Designing a nanobody against an invertebrate lysozyme

Target, a protostome lysozyme or one domain of it: MFSKLLILAALLGTTLANTCLHCICQVESGCKPIGCHMDVGSLSCGYYQIKLPYYEDCGQPGKRSGESTETAWKRCANEYSCATTCVENYIKRYGFECPGKGSCQKTARIHNGGPRGCQNSGTEGYWNKVHSCCGCS

Starting nanobody: EVQLVESGGGLVQPGRSLTLSCAASGFTFSKAGMGWYRQAPGKQRELVAAIYITTTRYADSVKGRFTISRDNAKNSIYLQMNSLRPEDTALYYCAALVYEGGEFTLYWGQGTQVTVSS

Predicted structure:
């Protein structure tokens, strides 16, 4: 009886240390700088599997003067702090499309499905994966 | 405590202009996304405009007529509403999207009424 509760508490303790964004990172890439891979007709890159239009919408963090957007995107997506900033900016920009949802649900569904992700039933499965990782709302 | 206080609503004739204001407190204003929603009688609340830093978004129904702006020194946002139409009649809410403690929270004001009628 106590050993099962201790095992559950330890597992919950490690998952409770996980933030919403960490769990999105985990679901997308195992939270690793995995480079770019083709995903549904276009490349997705890095820790959060960010696509080029997403990088453009998040304000292009880390882009250098005179540098192409594609080079900056690929570099940023594979740097944890830059990629995390991009996701935060994206949600600050589009989170207004998702009133009435909890913080992590809006974040996950907008990240997965874009500005209309909360109205797209196709993002519910993605949200369930993120929720299972963090227990976040 | 987060507070959002709207002002500037009123009764105006079609084709006229209004400026709504929202004064904010209780969070780091410069780091928040800010926006305006509206709710007409019997309808769901809808996004009108949002601003984060200098990036703006507008509902299709208001593009070219409404302009959102922010003034970080005054902790305020504004909605300039030009060429007002009867269908713009609604209760207008200021909103803030604040990221703190690992969470995004959407805060609302009490609203200011805009009525466009001859």
């Amino acid at each position: 009886m106590f050993s099962k509760l201790l095992i559950l508490a330890a597992l919950l303790g490690t998952t409770l240390a996980n933030t919403c964004l960490h769990c999105i990172c985990q679901v997308e890439s195992g939270c690793k700088p995995i480079g770019c891979h083709m995903d549904v007709g276009s490349l997705s890159c890095g820790y959060y599997q960010i696509k080029l239009p997403y990088y453009e919408d998040c304000g292009q963090p880390g882009k250098r003067s005179g540098e192409s957007t594609e080079t900056a995107w690929k570099r940023c997506a594979n740097e944890y702090s830059c990629a995390t900033t991009c996701v935060e900016n994206y949600i600050k920009r589009y989170g207004f499309e998702c009133p009435g949802k909890g913080s992590c649900q809006k974040t996950a569904r907008i990240h997965n499905g874009g500005p209309r992700g909360c109205q797209n039933s196709g993002t519910e499965g993605y949200w369930n994966k993120v929720h299972s990782c963090c227990g976040c709302s | 405590e987060v507070q959002l206080v709207e002002s500037g609503g009123g009764l105006v004739q079609p084709g006229r202009s209004l400026t709504l204001s929202c004064a904010a407190s209780g969070f780091t204003f410069s780091k928040a996304g800010m926006g305006w929603y509206r709710q007409a009688p019997g309808k769901q609340r809808e996004l009108v405009a949002a601003i984060y830093i200098t990036t703006t978004r507008y509902a299709d129904s208001v593009k070219g007529r409404f302009t959102i702006s922010r003034d970080n020194a005054k902790n305020s946002i504004y909605l300039q509403m030009n060429s007002l139409r009867p269908e713009d009649t609604a209760l207008y809410y200021c909103a803030a999207l604040v990221y703190e403690g690992g969470e995004f929270t959407l805060y609302w004001g009490q609203g200011t009424q805009v009525t466009v009628s001859s």

The site centres on a target helix carrying Glu88, Ile91 and Lys92, and the following loop with Phe96, Glu97 and Pro99. The nanobody surrounds Phe96 with framework and CDR side chains, while CDR3 also reaches target Ser103. All edits are in the binder, and numbering is sequential along each chain. Every structure and outcome here comes from a prediction model, and no binding has been measured.

Q: How does Gly33Ser/Gly102Leu, in CDR1 and CDR3, compare with the start?

A: It comes out ahead in the prediction and becomes the current lead. Where Gly33 only grazes the target, Ser33 hydrogen-bonds to the backbone of target Lys92 and rests against Phe96. Leu102 makes marginal contact, and binder Tyr99 gains a hydrogen bond to target Glu88. Either edit could be responsible.

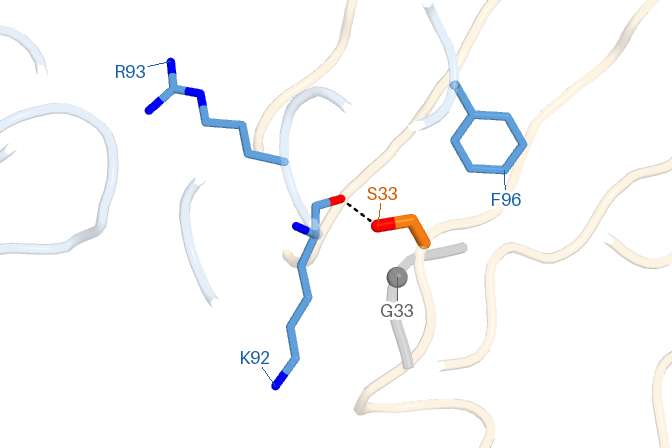
Gly33Ser, with the old residue gray, the new one orange, and target Lys92, Arg93 and Phe96 blue. Dashes in these pictures mark polar contacts in a single prediction; the text follows the consensus of the predictions, so the two can differ.

Q: What does Ser33Pro do in CDR1?

A: The design comes out behind. Proline touches target Lys92 but cannot donate serine's hydrogen bond, and it loses the contact with target Phe96. Binder Tyr37 also loses its bond to that residue's backbone, suggesting a disturbed fit around the ring.

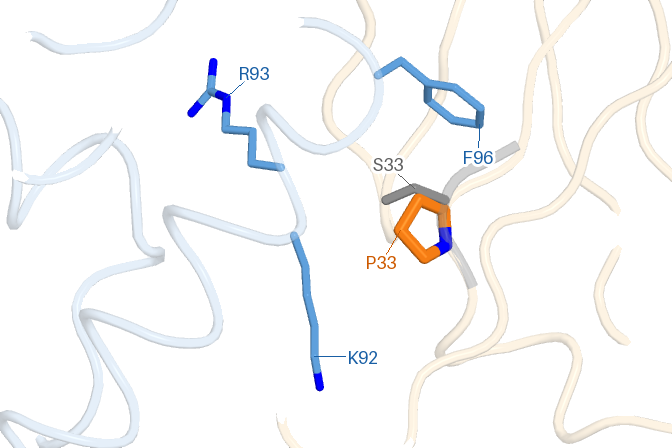
Ser33Pro beside target Lys92, Arg93 and Phe96.

Q: How does Phe104Trp, in CDR3, fare?

A: It falls behind the current lead. Phe104 lies against target Ile91 and Lys92, with a backbone hydrogen bond to Ser103. Tryptophan keeps these and extends to target Glu88 and Lys106, but binder Tyr99 comes off target Lys92. The larger ring may unsettle its neighbour.

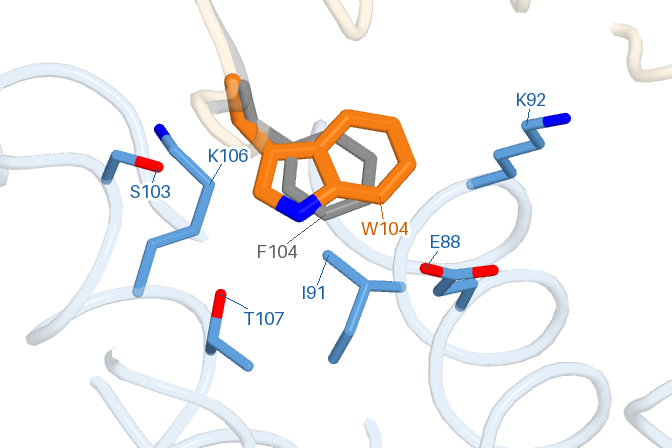
Phe104Trp with target Glu88, Ile91, Lys92 and Lys106.

Q: And Phe104Tyr at the same position?

A: This design comes out far behind, and the model cannot place it reliably. Only a hydroxyl is added, so one inference is that a polar tip is poorly accommodated near target Ile91.

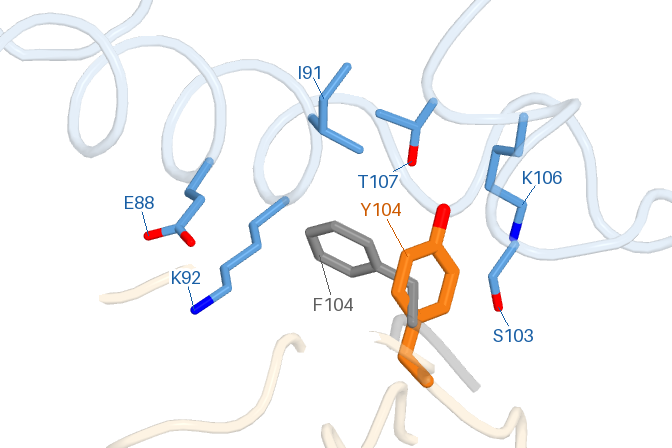
Phe104Tyr near target Ile91, Lys92 and Ser103.

Q: What follows from Leu97Gly/Phe104Trp, both in CDR3?

A: The prediction puts the pair far behind. Leu97 covers target Gly95 and Phe96, whereas glycine hardly reaches Phe96, and Trp104 now touches Gly95. Since Phe104Trp alone costs less, removing leucine's hydrophobic bulk probably adds to the loss.

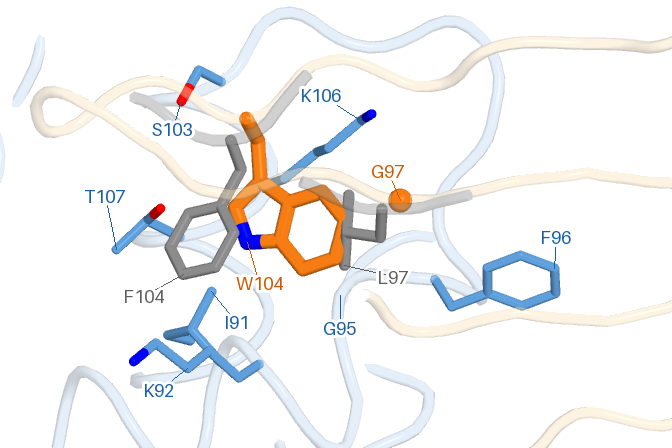
Leu97Gly/Phe104Trp with target Ile91, Gly95, Phe96 and Lys106.

Q: Where does Ser33Phe/Thr55Asp, in CDR1 and CDR2, land?

A: Far behind, with no dependable binding arrangement. In the current lead, Ser33 sits against target Lys92 and Phe96, and Thr55 against target Arg93. Phenylalanine may be too large for serine's space, but its effect cannot be separated from that of the new negative charge.

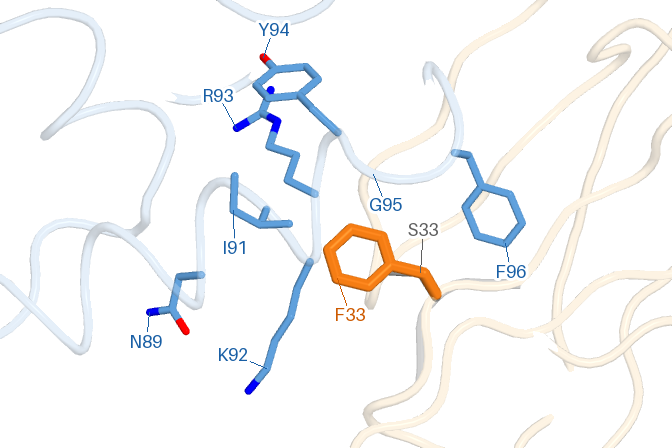
Ser33Phe laid onto the earlier design's pose, near target Lys92, Arg93 and Phe96.

Q: What is the effect of Met34Trp in CDR1?

A: The design finishes far behind, and its placement is uncertain. Met34 only brushes target Phe96, so direct contacts do not explain this. The bulky ring might disrupt the nanobody's own packing.

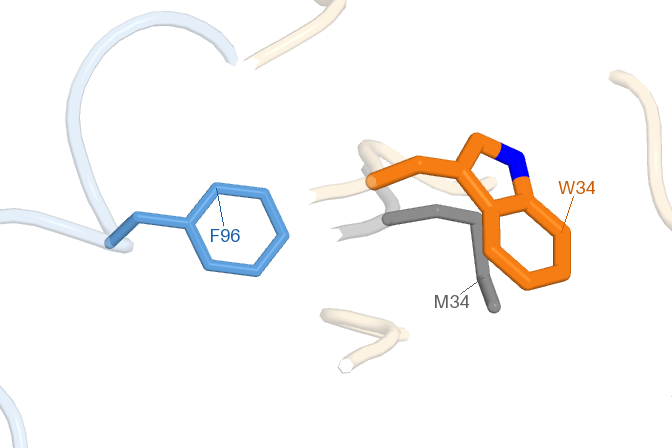
Met34Trp with target Phe96.

Q: How does Tyr99Val, in CDR3, compare?

A: It comes out far behind in the prediction. Tyr99 hydrogen-bonds to target Glu88 and lies against both Glu88 and Lys92. The variant yields no trustworthy complex, but valine lacks tyrosine's reach and hydroxyl, a plausible cause.

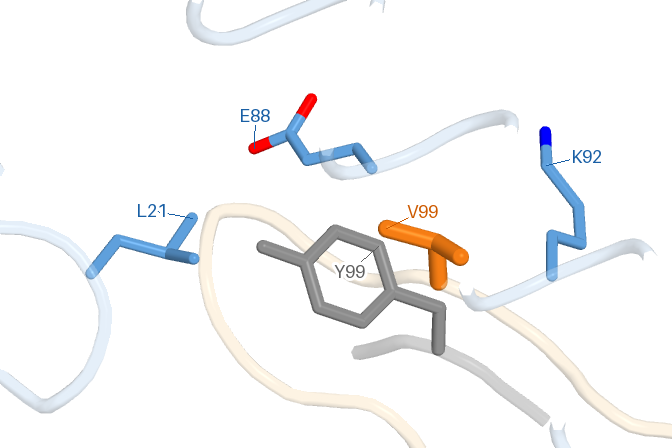
Tyr99Val near target Leu21, Glu88 and Lys92.

Q: What happens with Lys31Ser in CDR1?

A: It comes out ahead and is now the current lead. Lys31 has no stable contact in the previous lead, and serine just grazes target Lys92. Removing a positive charge near that lysine may help. Binder Leu47 gains contact with target Glu97, while binder Ser33 loses its hydrogen bond, which therefore seems dispensable.

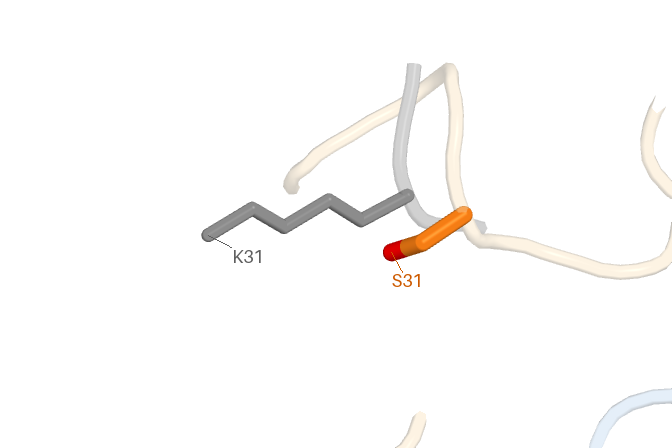
Lys31Ser, with no target residue close enough to be drawn.

Q: How does Leu97Met/Glu103Ala fare in CDR3?

A: The pair ends up far behind. Methionine still covers target Gly95 and Phe96 but exchanges Lys106 for Lys92. Alanine gives up glutamate's hydrogen bond to target Ser103. The cost could lie in that bond, in losing leucine's branched shape, or in both.

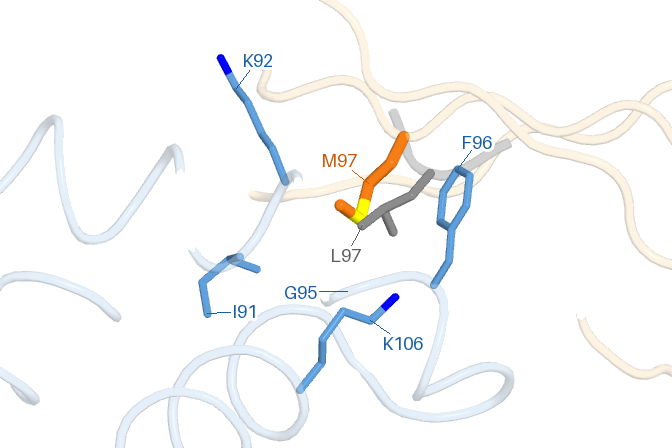
Leu97Met among target Lys92, Gly95, Phe96 and Lys106.

Q: What about Leu102Gly/Leu106Thr, also in CDR3?

A: This design comes out behind. Glycine loses Leu102's faint contacts with target Glu88 and Ser103. Leu106 rests on target Phe96 and Pro99, whereas the shorter threonine scarcely reaches Phe96 and leaves Pro99.

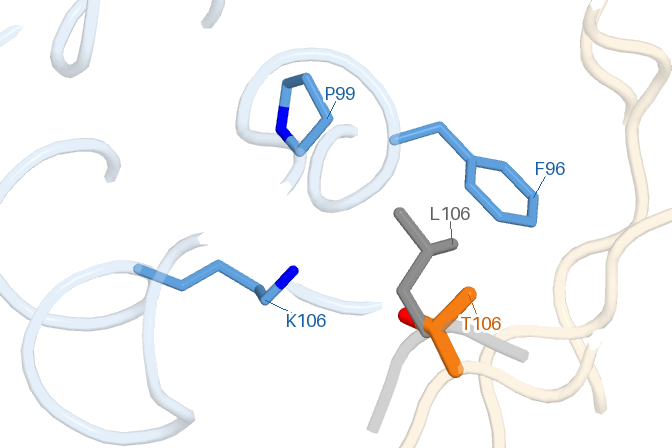
Leu106Thr near target Phe96, Pro99 and Lys106.

Q: And Leu106Thr alone?

A: It also lands behind. Its packing against target Phe96 and Pro99 is again lost, even as binder Ser33 regains its hydrogen bond. This edit is enough to cause a drop, probably because a small polar side chain covers the hydrophobic patch poorly.

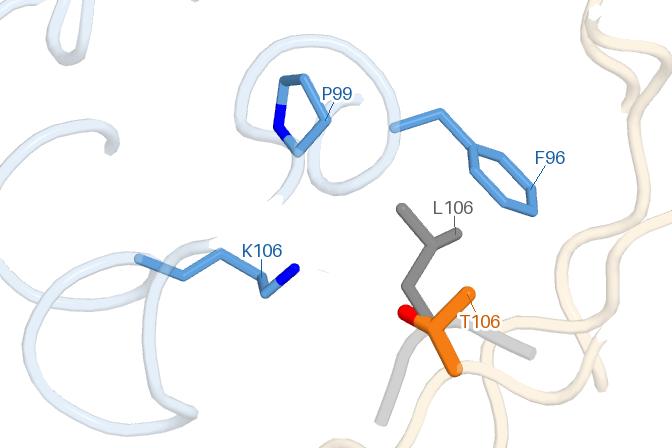
The single edit Leu106Thr with target Phe96, Pro99 and Lys106.

Q: What does Leu106Phe do at that position?

A: The prediction puts it ahead, making it the current lead. Phenylalanine meets the same target residues as leucine, Phe96 and Pro99. With no new partner, the likely gain is in fit, since a flat aromatic face suits both another aromatic ring and a proline.

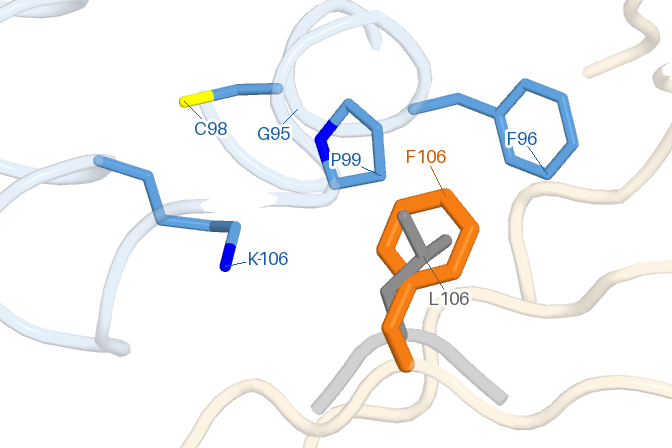
Leu106Phe beside target Phe96, Cys98 and Pro99.

Q: Where does Ser33Thr/Arg57Glu, in CDR1 and CDR2, finish?

A: It comes out behind. Threonine keeps the contact with target Phe96 and hydrogen-bonds to the Lys92 backbone. Glu57 gives up arginine's salt bridge to target Glu97 and its bond to the Arg93 backbone, leaving two negative charges close together. The charge reversal is the likelier cause, though it is not tested alone.

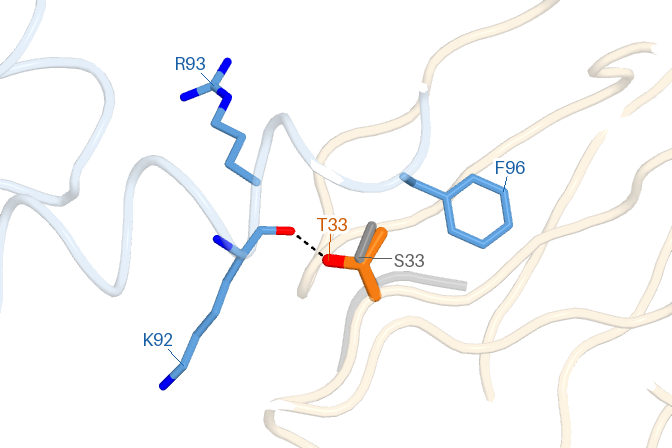
Ser33Thr with target Lys92, Arg93 and Phe96.

Q: How does Phe104Trp fare with binder Phe106 in place?

A: Again it falls behind. Tryptophan adds contact with target Lys106 and a hydrogen bond to Thr107, but binder Tyr99 once more leaves target Lys92. Extra contacts need not make a better design.

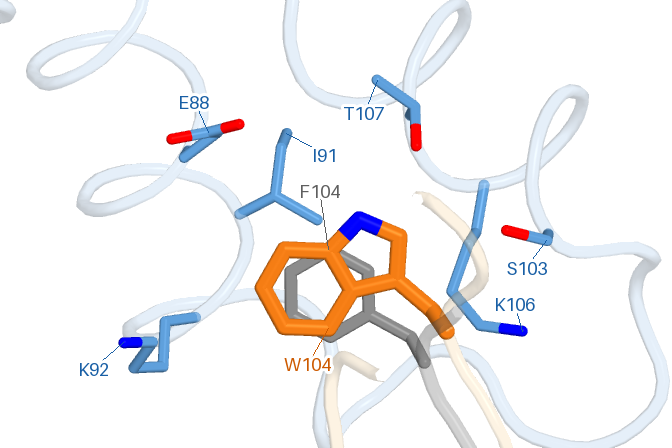
Phe104Trp near target Ile91, Lys92, Lys106 and Thr107.

Q: What is the result of Leu97Glu in CDR3?

A: It comes out far behind in the prediction. Glutamate forms a salt bridge with target Lys106 and a hydrogen bond to the Phe96 backbone, but loses leucine's contact with Gly95. Binder Tyr99 also lets go of target Glu88. The new polar bonds probably cannot repay the cost of burying a charge in leucine's place.

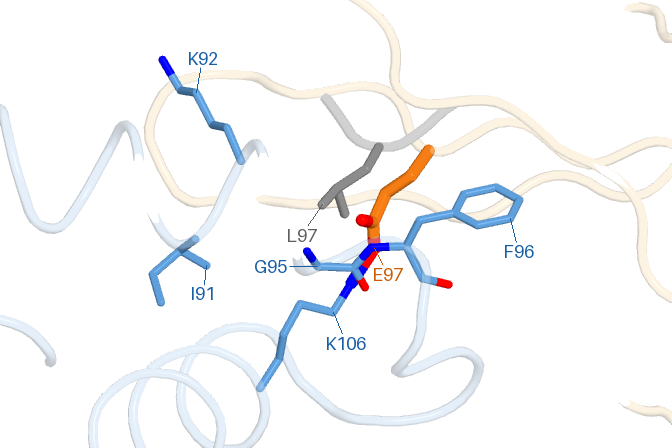
Leu97Glu among target Gly95, Phe96 and Lys106.

The best design overall carries Lys31Ser/Gly33Ser/Gly102Leu/Leu106Phe. It comes out far ahead of the start, with a confidently predicted interface.

Final nanobody: EVQLVESGGGLVQPGRSLTLSCAASGFTFSSASMGWYRQAPGKQRELVAAIYITTTRYADSVKGRFTISRDNAKNSIYLQMNSLRPEDTALYYCAALVYEGLEFTFYWGQGTQVTVSS

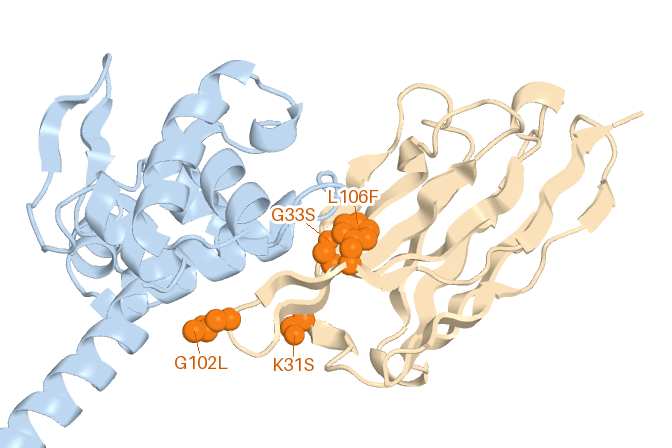
The whole final complex, target pale blue and binder pale orange, with side chains that differ from the start as orange spheres.

The predictions favor a binder that encloses target Phe96 in a largely hydrophobic pocket, built from its own Tyr37, Leu47, Ala50, Ala95 and Leu97, with a small serine at 33. Phenylalanine is preferred at binder position 106, where it joins Trp108 against target Pro99. Along the helix, they favor binder Phe104 against target Ile91 and Lys92, and binder Tyr99 bonded to target Glu88.

At the edges, serine is preferred to lysine at binder position 31. Paired edits suggest, less firmly, keeping binder Arg57 opposite target Glu97 and binder Glu103 beside target Ser103. The predictions disfavor proline at binder position 33, tryptophan at 34, a negative charge or lost bulk at 97, short side chains at 99 or 106, and rings larger or more polar than phenylalanine at 104.